The target is a DUF1641 domain-containing protein from Enterobacterales.

Target sequence: MAAHDIEKMWENLLKEDIGSRVQIIQEIHELILAGEIEVAKGMLRTLIKVTCGYPAISDEVGRNSKSIMRMLSPDVDPGVKAFMAVVRAAERQSEKAAAQAKIH

Starting antibody Fv, numbered sequentially along each chain: VH: QVQLVQSGAEVKKPGSSVKVSCKASGYTFVLYFIEWVRQAPGQGLEWMGIIDPKTGKTDYNQRFKGRVTITADESTSTAYMELSSLRSEDTAVYYCARYSPVDLALGDLWGQGTLVTVSS VL: DIVMTQTPLSLSVTPGQPASISCRSSQSLVDSKGRTYLHWYLQKPGQSPQLLIYEASKRASGVPDRFSGSGSGTDFTLKISRVEAEDVGVYYCMQDFSSTYTFGQGTKLEIK

Predicted starting complex, target first:
């Protein structure tokens, strides 16, 4: 498994497995509490990219998608309130997807 | 605390097998891959293979010609490496290491190593 | 397999002086998106390896800023701006560009 293939496999898993999204959100919370913000941003970028997309986050938090992408860029230090609003929006989108899956 | 703890040193005869365990704690086991790397005495590092604990999918260094089997048990947060048909040149310290598939932070956490000695 | 060649194989440095270690790969380690699959590790005496630099130039968590990585394609360099006693050990480059990961042969750093 080349590193590029591993990245692709993980992205596809997140697209197809709602349980993996919940586990990733929980890990993001733990990383934030541990002060590993750059790792948390990386996981959050991947999750948003392969699941709900930036427009869904944008609509929920009231910030344009470009602003959210910049906030999550490597070495950008966002305000805690704005950053956590994005984290919470990604969590709610994964919960929404889980609720939809139960209906079917 | 975040750690990988490996099983203890082993002395084996040629032709036998060894199974080394690697127990993870302090992080979500299935979100990270586990790789195995060995080091013969006085020598450099040699990659053996990798596992995705979530799916059980593996890949191996073909130099071992199918003698390596890597497994993971989610319920115990433990990865295993089994090396069969042991030879004297398999005498080495065997390491497990964590790999983050999201941030590509390969080997950001290492086990303490397990010495396997193969002698007649 | 991608062959990883380190130079020098051994290095003796006076404390406070800079050190530089070269790694060359037998083929490019850069993908079509510009990501570089070259990483550096330090193994201190009697310890497990530890990640220093990933993706050629990114410092791992907790690694001092006196460590830096650079390079592109097939030629990579690890630099220590001011060597300290705790930097003693063997330095390895490694690639995960291919499905079989390979290490350089190692560079032993000692203090004079």
């Amino acid at each position: 498994m080349a590193a590029h293939d591993i990245e692709k496999m993980w992205e596809n898993l997140l697209k197809e497995d709602i349980g993996s999204r919940v586990q990733i959100i929980q890990e993001i919370h733990e990383l934030i509490l541990a002060g590993e913000i750059e790792v948390a941003k990386g996981m959050l970028r991947t999750l948003i990219k392969v699941t709900c997309g930036y427009p869904a986050i944008s609509d929920e938090v009231g910030r344009n998608s470009k602003s959210i992408m910049r906030m999550l860029s490597p070495d950008v230090d966002p305000g805690v309130k704005a950053f956590m609003a994005v984290v919470r929006a990604a969590e709610r989108q994964s919960e929404k997807a889980a609720a939809q899956a139960k209906i079917h | 605390q975040v750690q990988l703890v490996q099983s203890g040193a082993e002395v084996k005869k040629p032709g036998s097998s060894v199974k080394v365990s690697c127990k993870a704690s302090g992080y979500t086991f299935v979100l990270y891959f586990i790789e195995w790397v060995r080091q013969a005495p006085g020598q450099g590092l040699e990659w053996m293979g990798i596992i995705d604990p979530k799916t059980g999918k593996t890949d191996y260094n073909q130099r071992f010609k199918g003698r390596v089997t890597i497994t993971a048990d989610e319920s115990t947060s433990t990865a295993y490496m089994e090396l069969s048909s042991l030879r004297s040149e398999d005498t080495a310290v065997y390491y497990c290491a964590r790999y983050s598939p999201v941030d590509l932070a390969l080997g950001d956490l290492w086990g303490q190593g397990t010495l396997v000695t193969v002698s007649s | 397999d991608i062959v990883m060649t380190q130079t020098p194989l051994s290095l003796s440095v006076t404390p406070g002086q800079p050190a530089s270690i070269s790694c060359r790969s037998s083929q490019s380690l850069v993908d079509s998106k510009g990501r570089t699959y070259l990483h550096w590790y330090l193994q201190k005496p009697g310890q497990s390896p530890q990640l220093l630099i990933y993706e050629a130039s990114k410092r791992a968590s907790g690694v001092p800023d006196r460590f830096s990585g650079s390079g592109s394609g097939t030629d990579f360099t690890l630099k220590i701006s001011r060597v300290e006693a705790e930097d003693v050990g063997v330095y390895y480059c490694m690639q995960d560009f291919s499905s079989t990961y390979t290490f350089g042969q190692g560079t032993k750093l000692e203090i004079k």

Every structure and binding outcome here is a computational prediction, and none comes from an assay.

The first design puts heavy-chain Y32E into the starting antibody, our template. In CDR-H1, Y32 hydrogen-bonds to target E27 and packs against both E27 and M43. As long as Y32E is included, the antibody is expected to underperform the template. No reliable bound structure emerges, but glutamate probably hurts by removing the ring and placing a negative charge beside an acidic target residue.

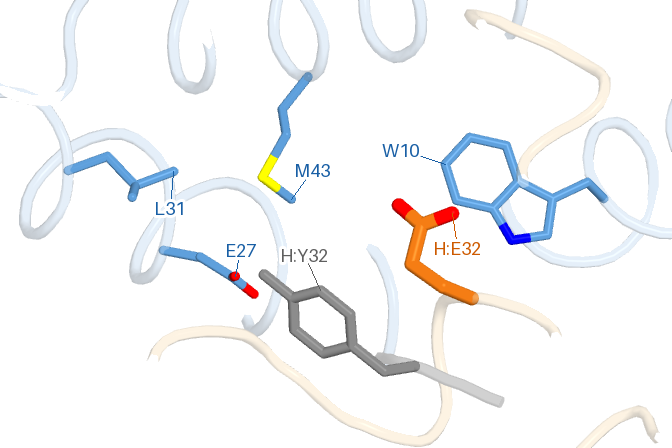
Heavy-chain Y32E near target W10, E27, L31 and M43, with the old side chain in gray, the new one in orange and the target's residues in blue. Dashes in these pictures mark polar contacts in a single prediction; the discussion ignores those that don't recur across predictions.

Next comes heavy-chain D59R + light-chain F97I. D59 rests against target M1 and hydrogen-bonds to its backbone, while F97 only grazes target A2. This variant's predicted affinity probably stays level with the template, and neither mutation is kept. R59 still lies against M1 but makes no hydrogen bond, and I97 remains at the fringe of A2. The contacts don't explain why losing that bond costs so little here.

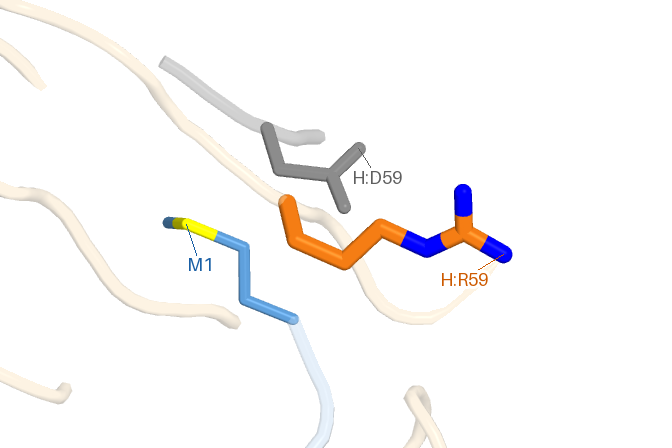
Heavy-chain D59R beside target M1.

Heavy-chain K57M changes a CDR-H2 lysine that leans on target M1. Given K57M, modelled binding drops sharply. There is no trustworthy pose to inspect. Methionine has much the same reach as lysine, so the loss may have more to do with the charged tip than with size.

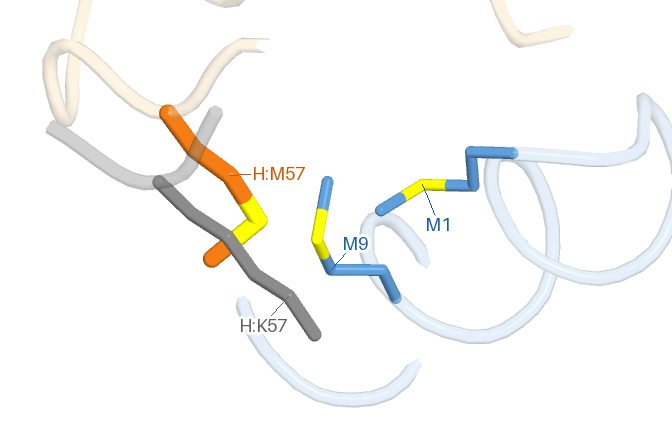
Heavy-chain K57M with target M1 and M9.

In the same loop, heavy-chain K54T+T58V replaces a lysine that touches target L13 and hydrogen-bonds to Q23, along with a threonine that just brushes target M1. For binding, the pair is predicted to be strongly detrimental. The complex cannot be placed with confidence. Threonine is probably too short to do the lysine's job, though T58V could share the blame.

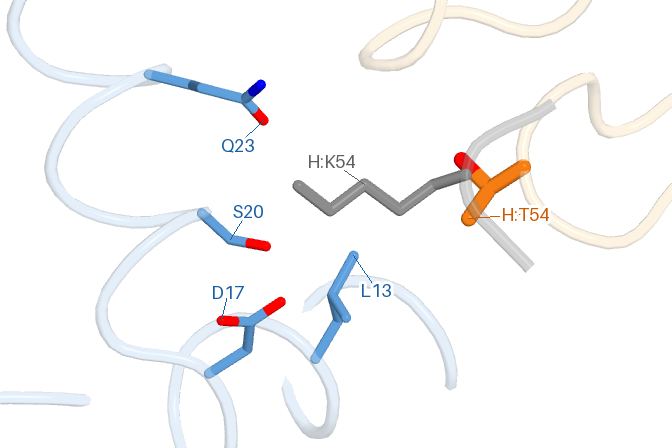
Heavy-chain K54T among target L13, D17, S20 and Q23.

Light-chain D96K reverses a charge in CDR-L3, where D96 sits against target A3 and the two share a backbone-to-backbone hydrogen bond. Introducing D96K is expected to leave binding intact, and the template stays as it is. K96 hardly reaches A3, and heavy-chain L31 loses its packing with target W10. The aspartate's charge therefore seems dispensable.

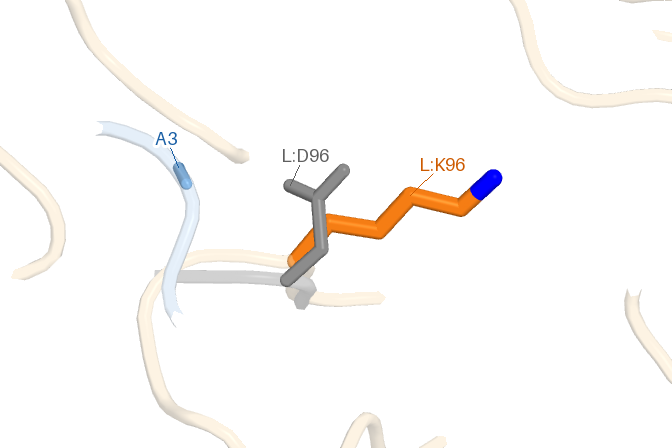
Light-chain D96K next to target A3.

Heavy-chain D59R now appears alone, again replacing the aspartate that packs against target M1 and bonds to its backbone. With this mutation tried, binding drops, according to the model, and no dependable pose results. Arginine cannot accept a hydrogen bond as aspartate does, which may be the cost. Light-chain F97I may have offset it in the earlier pair, but its faint contact doesn't show how.

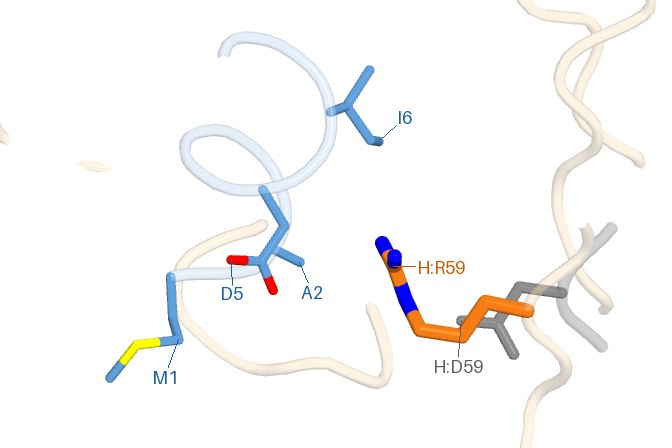
Heavy-chain D59R with target M1, A2, D5 and I6.

Heavy-chain Y32D returns to the tyrosine that bonds to target E27 and lies against E27 and M43. As long as Y32D is present, the antibody is predicted to fall far short of the template. The bound geometry is uncertain, but both acids have now fared worse than tyrosine. Repulsion from E27 and lost packing would account for both, with the shorter aspartate filling even less of the ring's space.

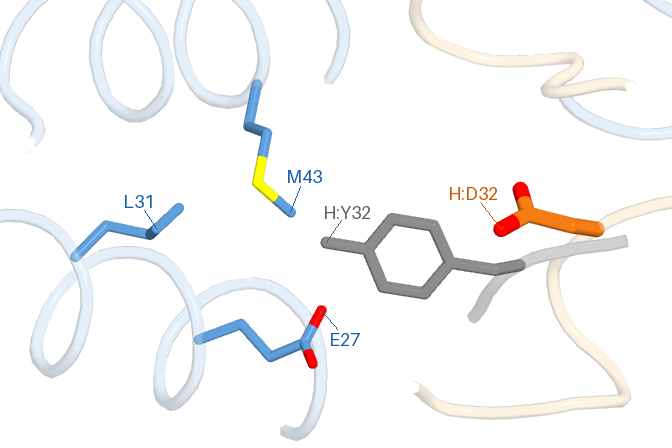
Heavy-chain Y32D facing target E27, L31 and M43.

Heavy-chain Y99W enlarges a CDR-H3 aromatic that rests on target I6. The Y99W variant's computed affinity probably matches the template's, so the tyrosine stays. W99 keeps the I6 contact, while heavy-chain F33 picks up target M9 and W10, and heavy-chain L104 meets target E7. There appears to be room for a larger ring, but the added contacts bring no clear gain.

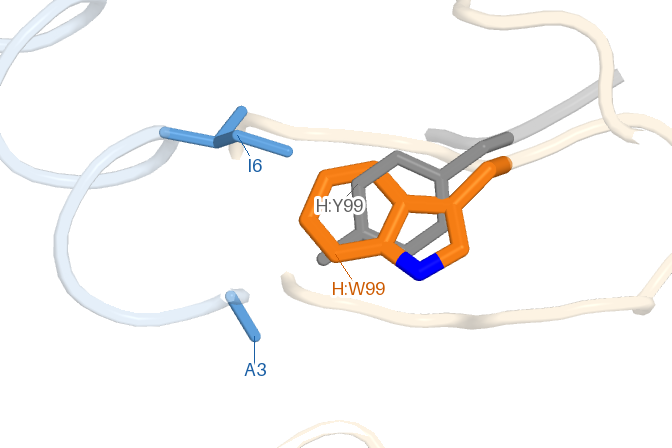
Heavy-chain Y99W alongside target A3 and I6.

Light-chain Y101H alters a CDR-L3 tyrosine that hydrogen-bonds to the backbone of target M1. Given Y101H, predicted binding rises substantially, and this design becomes the template.

H101 keeps the bond to M1. In the heavy chain, T28 gains contact with target Q23, F33 reaches target M9, and L31 trades its packing against target W10 for a backbone hydrogen bond. One reading is that the smaller ring holds the target's N-terminus while letting CDR-H1 settle more favorably.

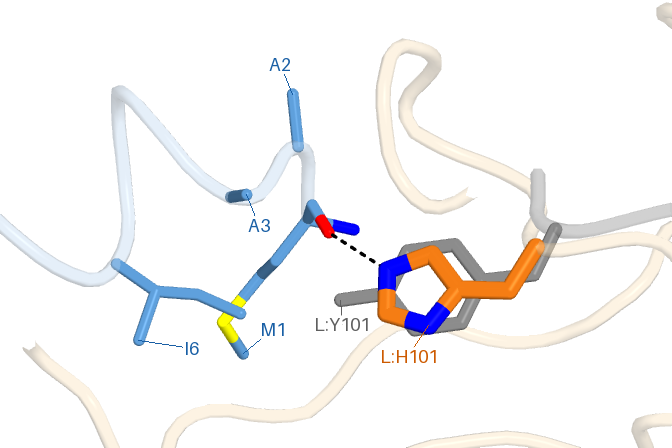
Light-chain Y101H with target M1, A2, A3 and I6.

On this template, heavy-chain A105V adds bulk to a CDR-H3 alanine that only skims target V39. For binding, A105V is computed to be neutral, and it is not carried forward. V105 finds no lasting partner on the target, which suggests a peripheral position. Target Q23 meanwhile gains a hydrogen bond from heavy-chain K54 and loses contact with heavy-chain T28.

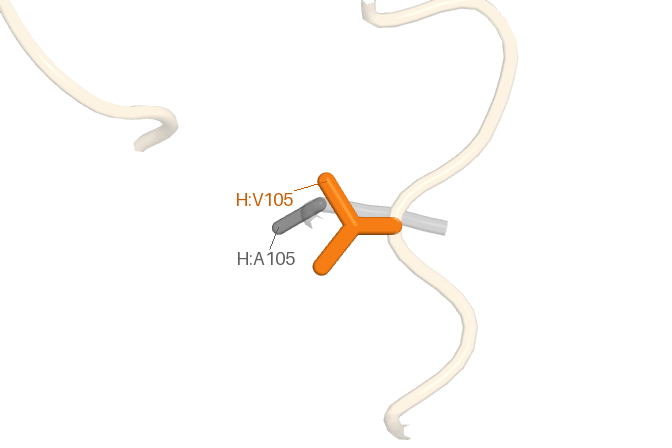
Heavy-chain A105V, with no target residue near enough to draw.

Heavy-chain L106P + light-chain S98T changes a leucine lying against target V39 and a serine at the edge of target M1 and A2. Introducing both is predicted to leave binding intact, so the template is unchanged. P106 has no steady hold on the target, T98 stays marginal, and heavy-chain L104 gains contact with target E7. The V39 contact may be worth little, or the new one may make up for it.

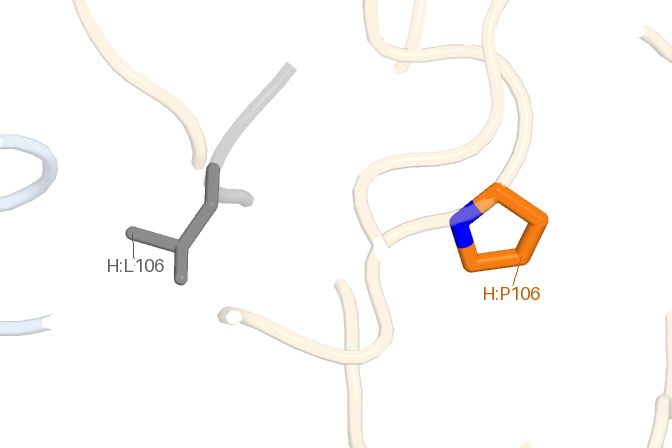
Heavy-chain L106P, with the old binder overlaid on the new pose and no target residue near enough to draw.

Heavy-chain Y99L + light-chain Y37V replaces two tyrosines, which contact target I6 and A3 respectively. With this pair tried, binding holds steady in the model, and neither is adopted. L99 still meets I6, but V37 scarcely reaches A3. Heavy-chain L104 now packs against A3 and light-chain K33 forms a salt bridge with target E7, perhaps compensating. Together with Y99W, this suggests that I6 accepts various hydrophobic partners.

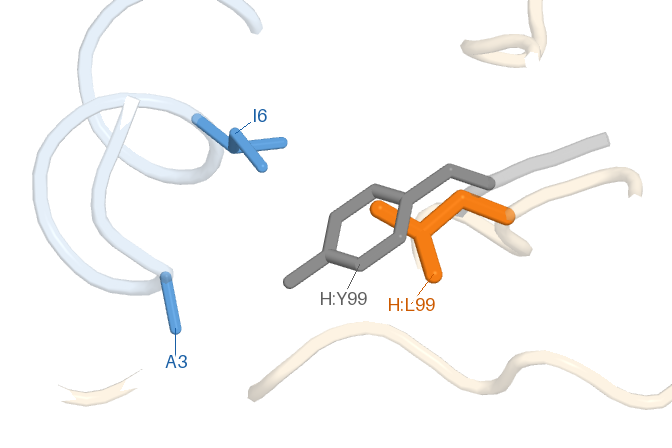
Heavy-chain Y99L near target A3 and I6.

Heavy-chain D59W puts a large ring in place of the aspartate that touches target M1 and bonds to its backbone. As long as D59W is included, the antibody is expected to trail the template. W59 covers M1 and M9 but makes no hydrogen bond. Heavy-chain F33 loses both of those methionines, and heavy-chain I50 loses M1. Like arginine, tryptophan gives up the polar anchor, and it also seems to crowd out its neighbors.

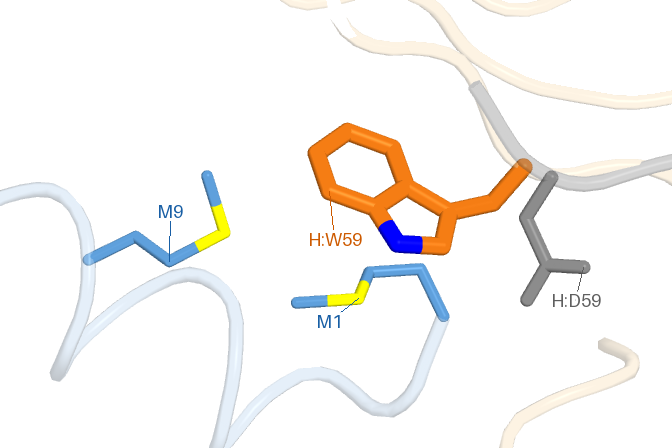
Heavy-chain D59W beside target M1 and M9.

Light-chain S98T, this time alone, changes the serine that lightly brushes target M1 and A2. The variant's modelled affinity probably stays level with the template, which keeps its serine. T98 is just as peripheral, so its extra methyl group likely has little to engage. Elsewhere, heavy-chain K54 gains a hydrogen bond to target Q23 as heavy-chain T28 loses touch with that residue.

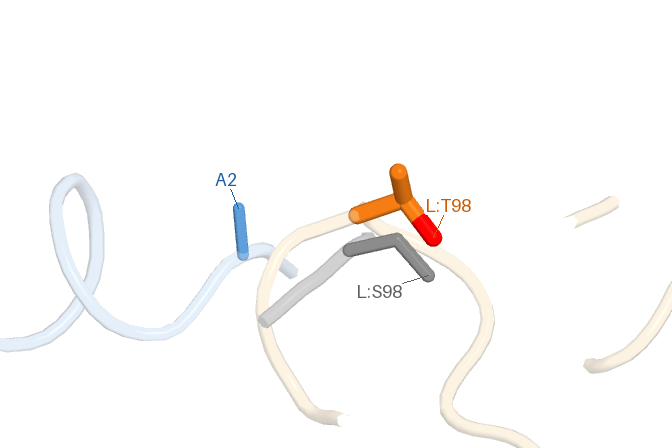
Light-chain S98T next to target A2.

Heavy-chain V102L + light-chain F97V lengthens a valine that sits against target W10 and shrinks the phenylalanine that grazes target A2. Given both mutations, computed binding drops. L102 touches target W10, M43 and T46, V97 remains marginal, and heavy-chain F33 loses target M9. The longer leucine might nudge the target away from F33, but the effects of the two mutations cannot be separated.

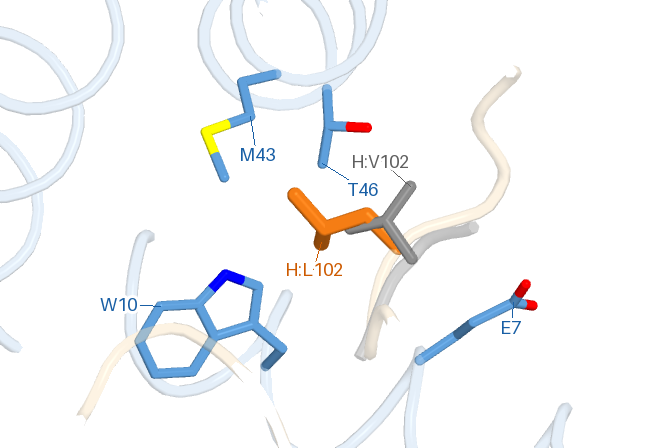
Heavy-chain V102L among target E7, W10, M43 and T46.

Heavy-chain Y27W enlarges a CDR-H1 residue that makes only glancing contact with target E27. For binding, Y27W is predicted to be detrimental. W27 touches E27 just as faintly, so the contacts offer no explanation. An effect on the shape of the loop is one possibility.

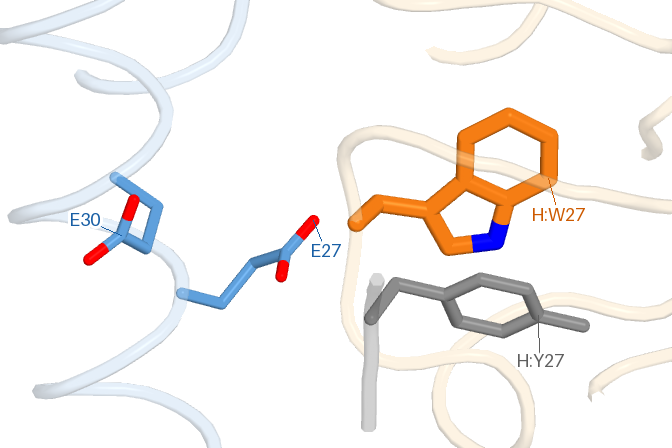
Heavy-chain Y27W with target E27 and E30.

Heavy-chain D52Q+L106P changes a CDR-H2 aspartate that hardly reaches target M9, together with the leucine that rests on target V39. Introducing the pair is expected to raise binding, and both mutations join light-chain Y101H in the template.

Q52 packs against M9, while P106 has no persistent target contact. Heavy-chain T28 and L104 gain packing with target E27 and E7 respectively. In exchange, heavy-chain K54 loses a salt bridge to target D17, and light-chain S99 stops packing against target M1. A longer, uncharged side chain plausibly suits methionine better, and the earlier design containing L106P was neutral. Still, D52Q is never tested alone, so the gain belongs to the pair.

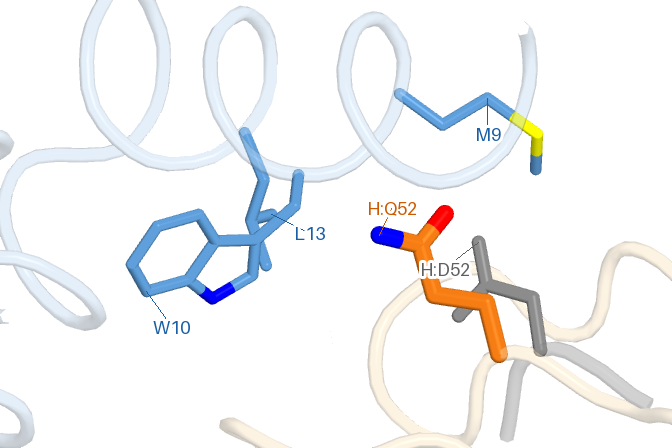
Heavy-chain D52Q near target M9, W10 and L13.

Heavy-chain L31I moves the branch point of a CDR-H1 side chain nestled against target Q23, I24 and E27. With L31I tried, binding rises, according to the model, and the mutation enters the template. I31 keeps those partners, reaches target M43 and makes a backbone hydrogen bond to target W10. Farther away, light-chain S61 gains a hydrogen bond to target E36. Since leucine and isoleucine are alike in size and hydrophobicity, a better fit of shape between the target's helices is the likely reason.

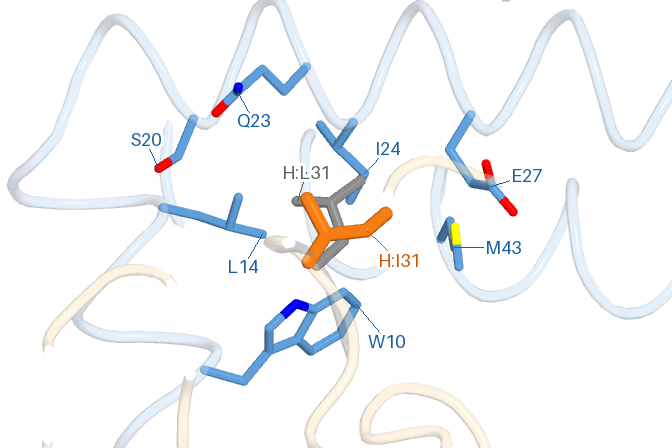
Heavy-chain L31I surrounded by target W10, Q23, I24, E27 and M43.

The best design overall combines light-chain Y101H with heavy-chain L31I+D52Q+L106P. It is predicted to bind far better than the starting antibody, and its interface is modelled with confidence.

Final sequence: VH: QVQLVQSGAEVKKPGSSVKVSCKASGYTFVIYFIEWVRQAPGQGLEWMGIIQPKTGKTDYNQRFKGRVTITADESTSTAYMELSSLRSEDTAVYYCARYSPVDLAPGDLWGQGTLVTVSS VL: DIVMTQTPLSLSVTPGQPASISCRSSQSLVDSKGRTYLHWYLQKPGQSPQLLIYEASKRASGVPDRFSGSGSGTDFTLKISRVEAEDVGVYYCMQDFSSTHTFGQGTKLEIK

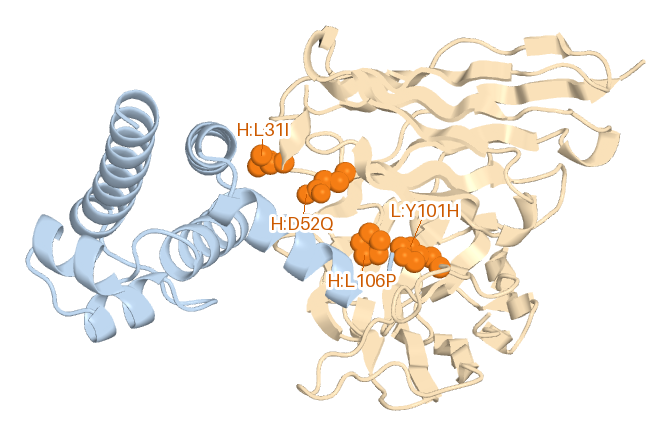
The whole final complex, with the target in pale blue, the binder in pale orange and the side chains that differ from the start as orange spheres.

For this target, the predictions favor a binder that holds the N-terminus with polar groups and surrounds it with hydrophobic ones. Heavy-chain D59 and light-chain H101 hydrogen-bond to the backbone of target M1, with histidine much preferred to tyrosine. Heavy-chain F33 and I50 cover target M1 and I6, and light-chain R35 pairs with target E7. Nearby, the favored heavy-chain CDR-H2 has long side chains with polar tips: Q52 and K57 against target M9, and K54 reaching target L13 and Q23. The evidence for Q52 and K54 comes only from paired mutations.

Across the helices, the predictions favor isoleucine at heavy-chain position 31 and tyrosine at 32, both against target E27 and M43, with heavy-chain P101 and a compact V102 on target W10. There is more freedom at heavy-chain 99, where the hydrophobic replacements tried are tolerated, and at heavy-chain 105 and light-chain 96 and 98.

The changes to avoid, going by the predictions, are acids at heavy-chain 32, methionine in place of heavy-chain K57, bulky replacements for heavy-chain D59 and tryptophan at heavy-chain 27. Larger side chains deserve particular caution when their extra contacts come at the expense of a hydrogen bond or a neighbor's packing.